# Editing a nanobody against a bacterial plasmid stabilization protein

The target was a bacterial plasmid stabilization protein, or possibly one domain of it.

Target sequence: MSSTWQAWSVIWLPQAAKDMRRLDQKTRERVFDAVGRYAQTGVGDVKMLVGGSNEWRLRVGDWRVRFTVELDPRGMHVLHVLARGKAYER

Starting nanobody: QVQLVESGGGLVQAGGSLRLSCAASGIFISFADMAWYRQDPGKQRALVARISSSGSTKYDDSVKGRFTISRDNAKNTVHLQMNSLKPEDTAVYYCNADVPDIDLDYWGQGTQVTVSS

Predicted structure:
């Protein structure tokens, strides 16, 4: 069975890298695995954000990974890793 | 759970070859820098070869031209082809996976390479 998904590179932008480094190691591993799985296979709970053009969110348990996609070069640019229900994260 | 498991070590005569393999689980190595380190008794681990997520390689001078690091992202494995082995290559070899931007760093348990005569 051939795959139709074209893999993405993953770029952790500075704030997303900071967000990840603040997580405990188990949570960082879980989020990293989920981002990698989506980038590599297309499997993941991904939706476009309301009110944002070209901004997406990947759900990982209680966490939301916000990213944009670029085509040239092909990449997922990870902007934020946010806890669910964080009212002050914009 | 991230695991790195090395294999392919063993006893070999000088001039021979070995191919080390590192199988990763719980992590997609395509997004990590992968490396092989060696450790001699009483010393710190020393870099042998490194391959970045983008495919760039770096080798310790003592192994250039003899060792080749490669990655197989589809099988989630990394390899070290060790040719023209010398007794001084005897060491425990460790696989390393590193994602420095997000402070993730993983090590395997090591595989013994022994080069006789």
């Amino acid at each position: 069975m051939s795959s139709t998904w074209q893999a993405w590179s993953v770029i952790w932008l500075p704030q997303a890298a900071k967000d990840m480094r603040r997580l405990d190691q188990k949570t960082r591993e879980r989020v990293f695995d989920a981002v990698g799985r989506y980038a590599q296979t297309g499997v993941g709970d991904v939706k476009m954000l309301v009110g944002g053009s070209n901004e997406w969110r990947l759900r990982v348990g209680d966490w939301r990974v916000r990213f944009t996609v670029e085509l040239d070069p092909r990449g997922m640019h990870v902007l934020h890793v946010l806890a669910r229900g964080k009212a002050y994260e914009r | 759970q991230v695991q790195l498991v090395e294999s392919g070590g063993g006893l070999v005569q000088a001039g021979g070859s070995l191919r080390l393999s590192c199988a990763a689980s719980g992590i997609f190595i395509s997004f990590a820098d992968m490396a092989w380190y060696r450790q001699d008794p009483g010393k710190q681990r020393a870099l042998v070869a490194r391959i970045s997520s983008s495919g760039s390689t770096k080798y310790d001078d003592s192994v250039k031209g003899r060792f080749t690091i490669s990655r197989d992202n589809a099988k989630n494995t990394v390899h070290l082809q060790m040719n023209s082995l010398k007794p001084e290559d005897t060491a425990v070899y460790y696989c390393n996976a590193d994602v420095p931007d997000i402070d993730l760093d993983y090590w395997g348990q090591g595989t013994q390479v022994t080069v006789s005569s």

The site comprised helical target residues between Ala17 and Gln40, together with Val10 and Trp12 on a strand. The nanobody met it through two loops, CDR1 and CDR3. Numbering here is sequential along each chain and follows no antibody scheme, and edited residues are always the binder's. Every structure and effect on binding came from computation, with nothing measured experimentally. Each trial started from the best design so far, called the baseline.

Trial 1. Three edits fell in CDR1: phenylalanine 28 to leucine, serine 30 to proline and phenylalanine 31 to glycine. Phe28 had rested on target Gly36, Arg37 and Gln40, Ser30 had hydrogen-bonded to that glutamine, and Phe31 had covered target Val10, Phe32, Gly36 and Ala39. Computed binding was about level, and the baseline stayed. Gly31 only grazed the target and Pro30 traded its hydrogen bond for packing, while Leu28 gained a backbone hydrogen bond to target Asp33, which may have compensated.

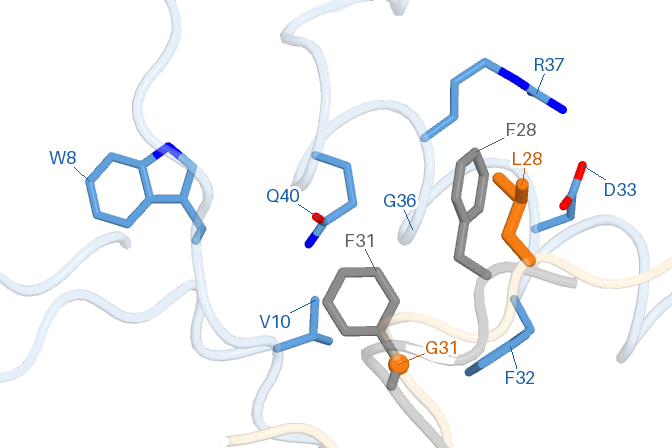
Phenylalanine 28 to leucine and phenylalanine 31 to glycine, with old side chains gray, new ones orange and target residues, including Phe32 and Arg37, blue. Here and below, any dashes link polar atoms that lie close in one sampled model; the text goes by what most predictions agree on, which may be fewer bonds.

Trial 2. The edits were isoleucine 27 to phenylalanine in CDR1, with isoleucine 102 to leucine and tyrosine 106 to proline in CDR3. Ile27 had touched target Phe32, and Tyr106 had hydrogen-bonded to target Glu29. Ile102 had nestled against target Trp12, Met20 and Phe32, with a backbone hydrogen bond to Arg28. The variant scored far below the baseline. It could not be placed reliably on the target, so the responsible edit was unclear.

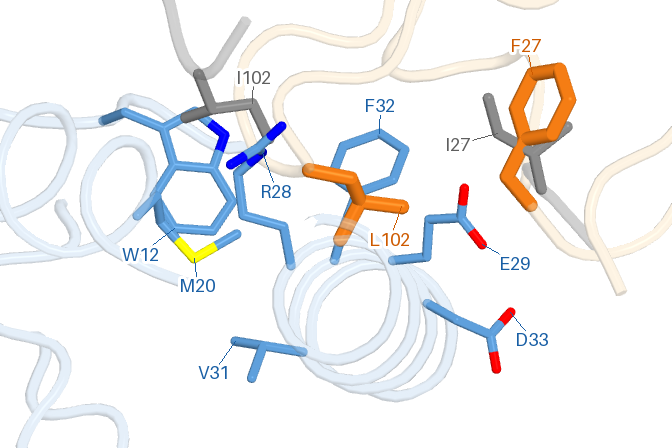
Isoleucine 102 to leucine and isoleucine 27 to phenylalanine, overlaid on the baseline pose near target Trp12 and Phe32.

Trial 3. Phenylalanine 28 to leucine returned, with aspartate 101 to serine and isoleucine 102 to valine. Asp101, beside the hydrophobic contact made by Ile102, had formed a backbone hydrogen bond to target Arg21. Computed binding went down. Ser101 and Val102 kept their predecessors' partners and binder Val2 reached target Glu29, but Leu28 missed target Gln40. Valine, one carbon smaller than isoleucine, may have filled the space less well.

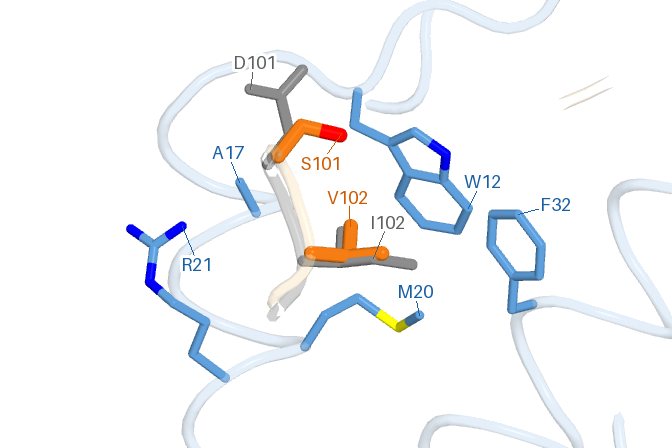
Isoleucine 102 to valine and aspartate 101 to serine beside target Trp12, Met20 and Arg21.

Trial 4. This trial changed serine 30 to threonine, phenylalanine 31 to arginine and isoleucine 102 to leucine. Ser30 had bonded to target Gln40, and the other two had shared target Phe32. The predicted loss was large, and no dependable pose emerged. Arginine may have brought a charge onto a surface too nonpolar to accommodate it.

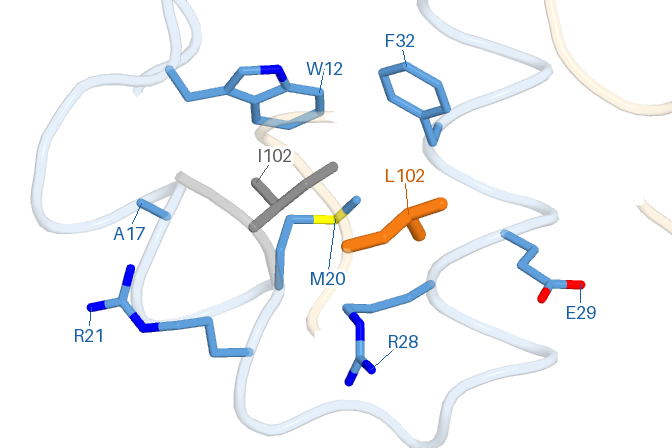
Isoleucine 102 to leucine, superimposed on the baseline pose by target Trp12, Met20 and Phe32.

Trial 5. Serine 30 to tyrosine accompanied isoleucine 102 to leucine and tyrosine 106 to serine. The old residues had engaged target Gln40, the Trp12 patch and Glu29, respectively. The modelled interface deteriorated sharply, leaving the binder's position uncertain. Every Leu102 variant had now fared this way, suggesting that the side chain's branch point mattered, although that edit was never tested alone.

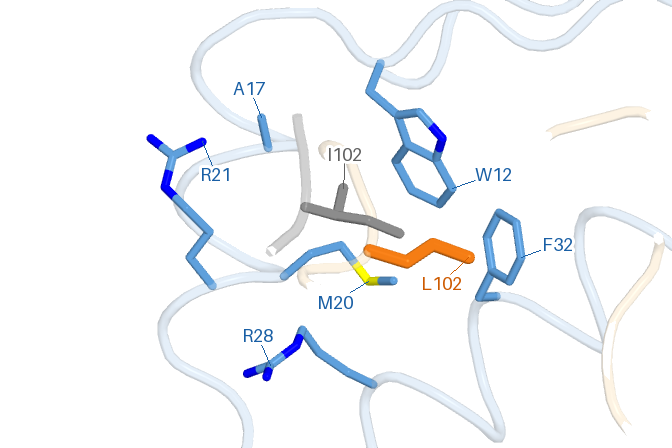
Isoleucine 102 to leucine, laid onto the baseline pose among target Ala17, Met20 and Arg28.

Trial 6. The edits were glycine 26 to lysine, aspartate 101 to glutamine and isoleucine 102 to threonine. Gly26 in CDR1 had brushed target Asp33, while the CDR3 pair had met target Arg21 and the Trp12 patch. Computed binding fell steeply, with no trustworthy pose. Threonine branches as isoleucine does, but its hydroxyl probably suited the hydrophobic patch poorly.

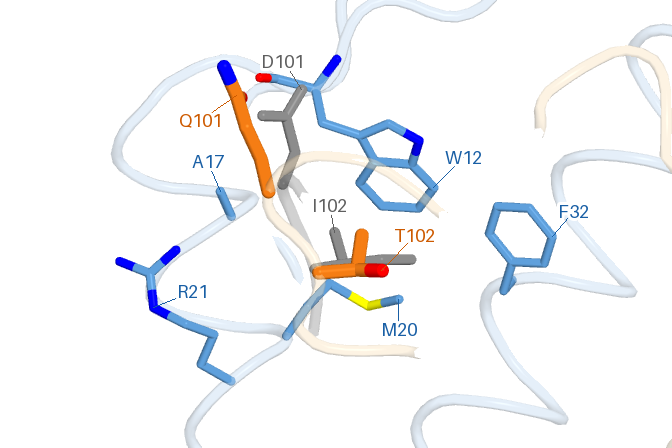
Isoleucine 102 to threonine and aspartate 101 to glutamine near target Trp12, Met20 and Arg21.

Trial 7. Isoleucine 27 to glutamate joined phenylalanine 28 to leucine and isoleucine 102 to valine. Both isoleucines had touched target Phe32, and Phe28 had lain over target Gly36 and Arg37. The set was expected to hurt. Val102 retained its contacts, but CDR1 rearranged, with Glu27 moving onto target Gly36 and Arg37 and Leu28 onto target Phe32. Either this exchange or the smaller valine could have been responsible.

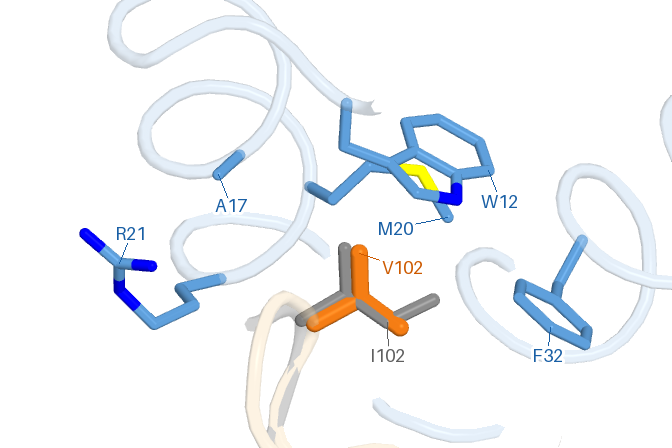
Isoleucine 102 to valine with target Trp12, Met20 and Phe32.

Trial 8. This trial took phenylalanine 28 to tyrosine, aspartate 103 to glutamate and leucine 104 to tyrosine. Phe28 had covered target Gly36; in CDR3, Asp103 had met target Arg21 and Arg28, and Leu104 had leaned on target Arg28 and Phe32. A large predicted loss followed. No reliable structure was available to explain it, though all three replacements were larger and may have crowded the interface.

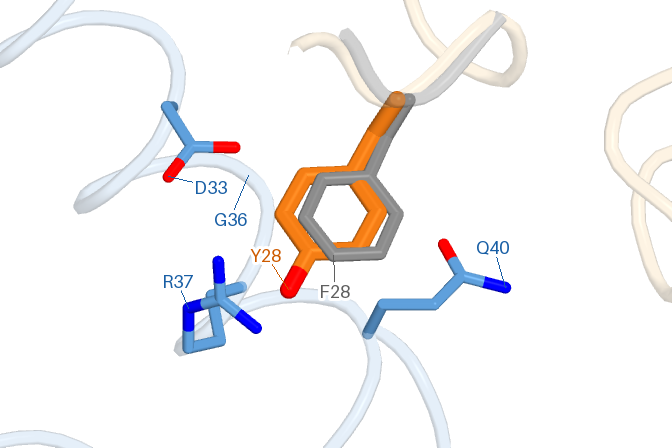
Phenylalanine 28 to tyrosine, overlaid on the baseline pose beside target Gly36, Arg37 and Gln40.

Trial 9. Next came phenylalanine 28 to glutamate, isoleucine 102 to phenylalanine and leucine 104 to arginine. The first had packed around target Gly36, the others against target Phe32. The variant scored far below the baseline and lacked a convincing pose. A ring at 102 may have been too bulky, and Arg104 may have been repelled by target Arg28.

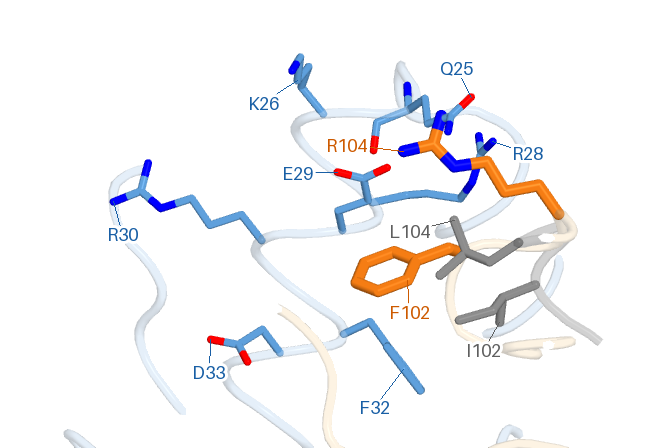
Isoleucine 102 to phenylalanine and leucine 104 to arginine, set on the baseline pose near target Arg28, Glu29 and Phe32.

Trial 10. The edits were aspartate 33 to asparagine in CDR1, threonine 57 to isoleucine in CDR2 and aspartate 101 to glutamate. Only Asp101 had made steady contact, through its backbone bond to target Arg21. Computed binding went up, and all three edits entered the baseline. Glu101 kept that bond and the other two still made no lasting contact, so the contacts did not explain the gain.

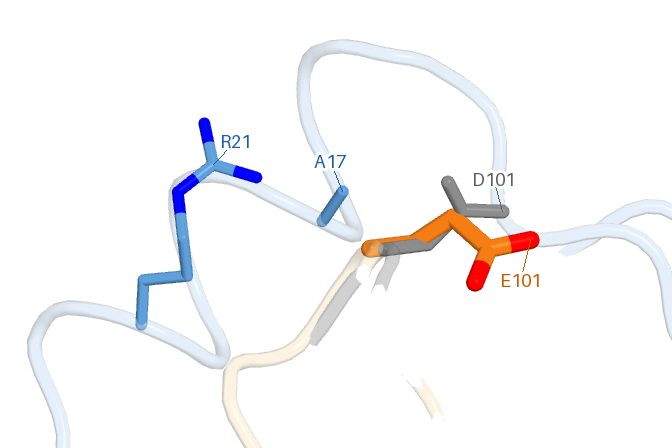
Aspartate 101 to glutamate beside target Ala17 and Arg21.

Trial 11. Phenylalanine 31 to tyrosine came with alanine 32 to tyrosine and aspartate 103 to glycine. Phe31 had spanned the target surface between Val10 and Gln40, Ala32 had lacked a steady partner, and Asp103 had rested on target Arg21. The modelled interface improved, and all three edits were carried forward. Tyr31 preserved the ring's packing and added hydrogen bonds to the backbone of target Trp8 and Gln40. Binder Tyr32 reached target Phe32, which binder Ile27 left, Gly103 made a backbone hydrogen bond to target Arg28, and Leu104 picked up target Glu29. The added bonds and packing plausibly both contributed.

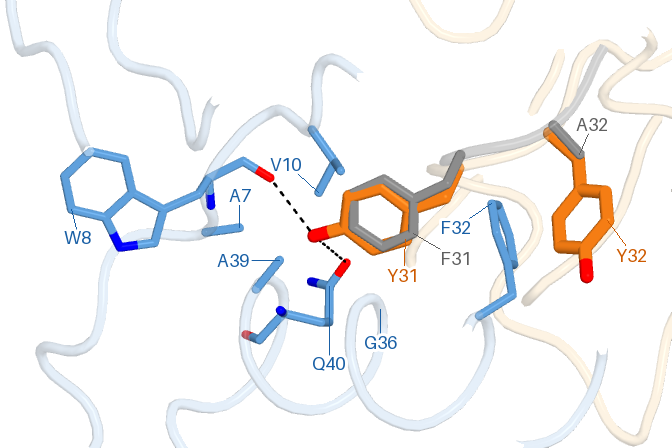
Phenylalanine 31 to tyrosine and alanine 32 to tyrosine with target Trp8, Val10, Phe32 and Gln40.

Trial 12. This trial changed phenylalanine 28 to leucine, tyrosine 31 to glutamate and glutamate 101 to phenylalanine. Both rings had covered target Gly36 and Gln40, and Glu101 had bonded to target Arg21. The combination was expected to hurt greatly, and its placement was unresolved. As with arginine earlier, a charge at 31 was a likely cause.

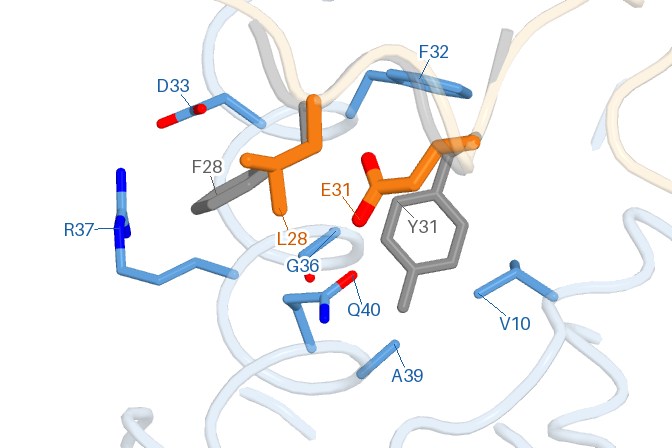
Tyrosine 31 to glutamate and phenylalanine 28 to leucine, superimposed on the baseline pose near target Val10, Gly36 and Gln40.

Trial 13. The edits were tyrosine 32 to histidine, isoleucine 102 to asparagine and leucine 104 to tryptophan. All three old residues had pressed against target Phe32. Computed binding dropped a long way, and the model settled on no clear arrangement. A polar amide at 102 and a large ring at 104 may have disrupted this hydrophobic cluster.

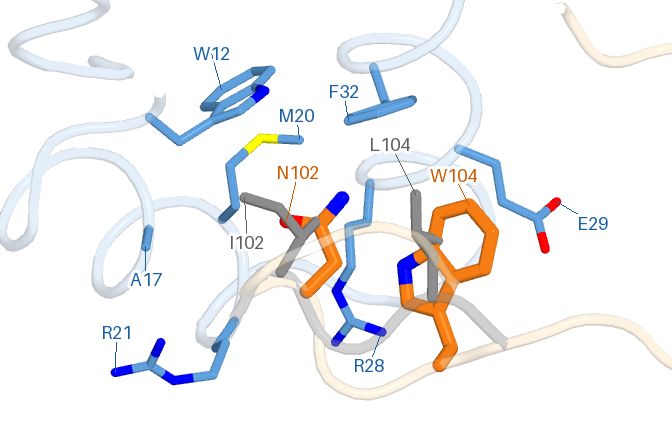
Isoleucine 102 to asparagine and leucine 104 to tryptophan, laid onto the baseline pose by target Trp12, Arg28 and Phe32.

Trial 14. Phenylalanine 28 to isoleucine was combined with tyrosine 31 to glutamate and glutamate 101 to leucine. The rings had lain around target Gly36, and Glu101 had bonded to target Arg21. The result was a large predicted loss. Leu101 kept the backbone bond and added target Ala17, but Ile28 only skimmed the helix. Glu31 retained just target Phe32 and Gly36, without tyrosine's hydrogen bonds, so the thinner CDR1 contact probably dominated.

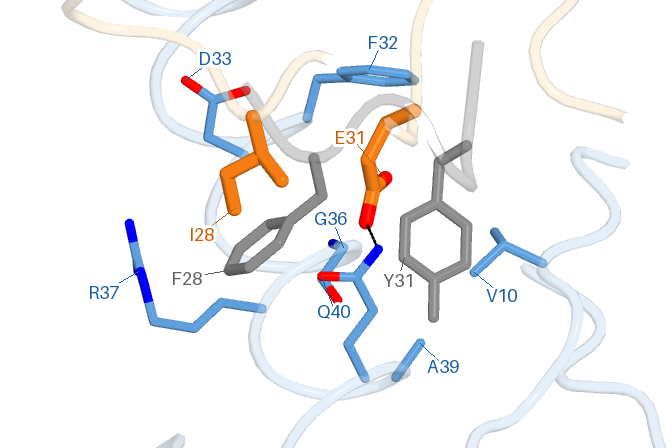
Tyrosine 31 to glutamate and phenylalanine 28 to isoleucine beside target Phe32, Gly36 and Arg37.

Trial 15. This set comprised phenylalanine 28 to asparagine, tyrosine 31 to lysine and leucine 104 to asparagine. Together the old residues had packed along the target helix from Arg28 to Gln40. The modelled interface deteriorated severely, with no credible pose. Polar or charged replacements presumably could not supply the same nonpolar packing.

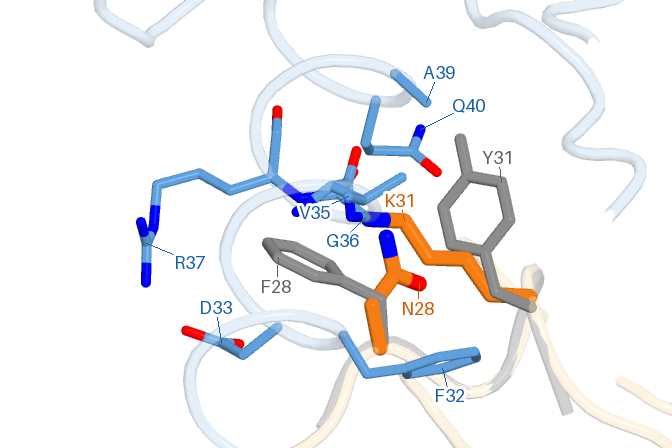
Tyrosine 31 to lysine and phenylalanine 28 to asparagine, overlaid on the baseline pose near target Phe32, Gly36 and Gln40.

Trial 16. The edits were tyrosine 31 to methionine, valine 99 to methionine and glutamate 101 to aspartate. Tyr31 had supplied packing and hydrogen bonds around target Val10 and Gln40, Val99 in CDR3 had touched target Phe32, and Glu101 had bonded to target Arg21. The variant scored above the baseline and replaced it. Met31 gave up the hydrogen bonds and target Ala39 and Gln40, but reached target Trp12 and Val35 while keeping Val10, Phe32 and Gly36. Met99 and Asp101 kept the same partners, and Leu104 left target Glu29. Flexible methionine may have fitted the hydrophobic surface more closely, though no edit was isolated.

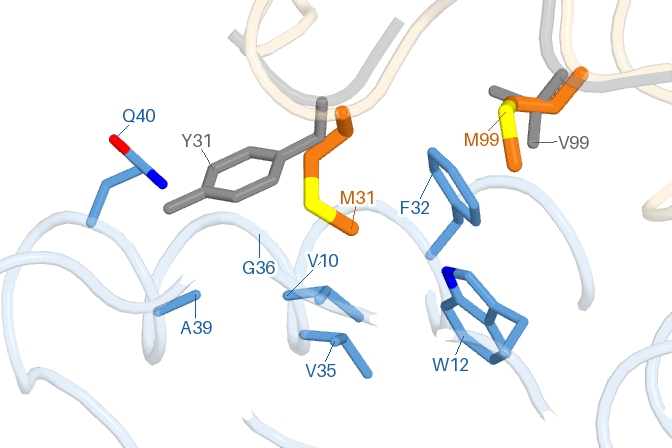
Tyrosine 31 to methionine and valine 99 to methionine with target Val10, Trp12, Phe32 and Val35.

Trial 17. Glycine 26 to threonine accompanied aspartate 101 to asparagine and tyrosine 106 to leucine. Gly26 had grazed target Asp33, while the others had hydrogen-bonded to target Arg21 and Glu29, respectively. Computed binding went far down. Contacts at 26 and 101 persisted, but Leu106 only brushed target Gln25 and Glu29, and binder Ser30 lost its bond to target Gln40. The missing hydrogen bonds likely mattered, as perhaps did removing a negative charge near target Arg21.

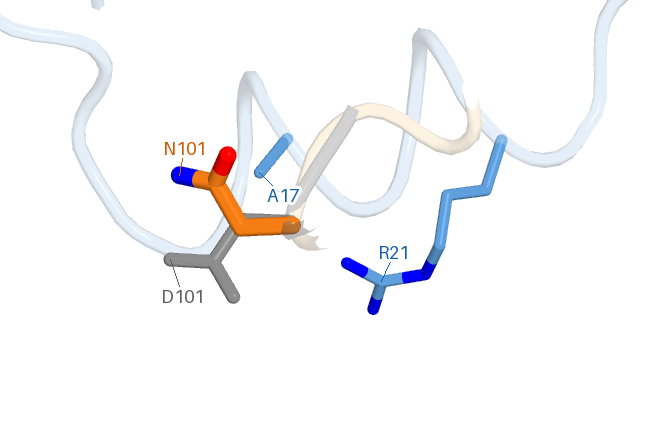
Aspartate 101 to asparagine next to target Ala17 and Arg21.

Trial 18. This trial took glycine 26 to arginine, phenylalanine 28 to glutamate and leucine 104 to arginine. Gly26 had sat by target Asp33, Phe28 on target Gly36, Arg37 and Gln40, and Leu104 on target Arg28 and Phe32. The predicted loss was large, and the pose was undetermined. Trial 9 had shared the last two edits, consistent with charges being poor substitutes for these packing residues.

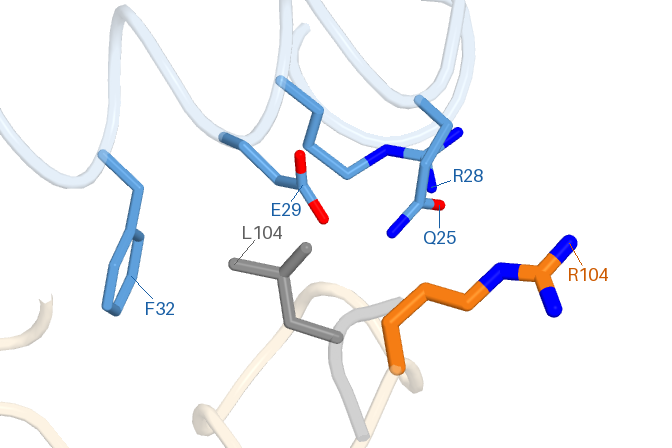
Leucine 104 to arginine, set on the baseline pose beside target Arg28, Glu29 and Phe32.

Trial 19. Glycine 26 to arginine joined aspartate 101 to serine and leucine 104 to glycine. Gly26 had skimmed target Asp33, Asp101 had bonded to target Arg21, and Leu104 had covered target Arg28 and Phe32. The variant scored below the baseline. Contacts at 26 and 101 held, but Gly104 had no steady partner, binder Ile102 and Gly103 lost their backbone bonds to target Arg28, and Met31 left target Trp12. New packing by binder Met99 and Pro100 apparently did not compensate, suggesting that leucine had helped to position the loop.

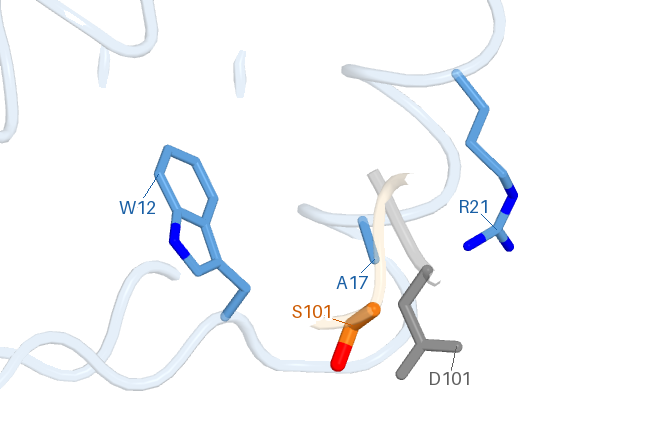
Aspartate 101 to serine near target Trp12, Ala17 and Arg21.

The best design overall came from trial 16: QVQLVESGGGLVQAGGSLRLSCAASGIFISMYNMAWYRQDPGKQRALVARISSSGSIKYDDSVKGRFTISRDNAKNTVHLQMNSLKPEDTAVYYCNADMPDIGLDYWGQGTQVTVSS

It scored far above the start, with a confidently predicted interface. It carried phenylalanine 31 to methionine, alanine 32 to tyrosine, aspartate 33 to asparagine, threonine 57 to isoleucine, valine 99 to methionine and aspartate 103 to glycine. Position 101 had returned to aspartate.

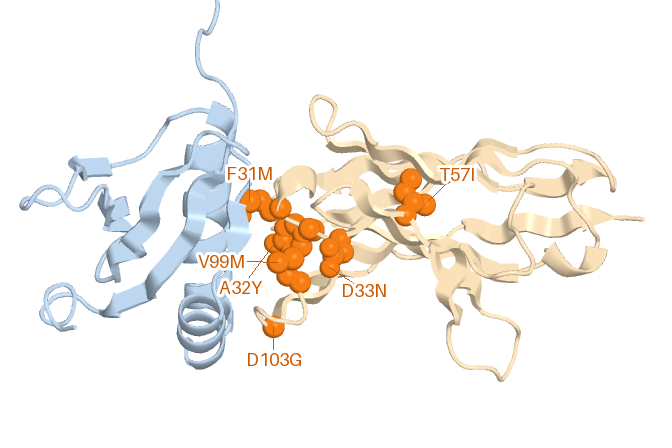
The final complex, with the target pale blue, the binder pale orange and side chains that differ from the start as orange spheres.

The predictions favored a binder that surrounded target Phe32 with hydrophobic or aromatic side chains, here Met31, Tyr32, Met99, Ile102 and Leu104. Because edits came in groups, each preference was an inference. Binder position 102 appeared to need isoleucine against target Trp12 and Met20, and 104 leucine against target Arg28, since every variant replacing either scored lower. Position 31 did best with methionine or an aromatic ring, and 28 with phenylalanine over target Gly36, although one variant tolerated glycine and leucine at those respective positions.

Around this core, the predictions favored hydrogen bonds from binder Ser30 to target Gln40 and from Tyr106 to target Glu29, an acidic residue at 101 near target Arg21, and a CDR3 backbone, here including Gly103, that could bond to target Arg28. They argued against charges at binder positions 28, 31 and 104, polar or bulkier residues at 102 and 104, and removing the tyrosine at 106.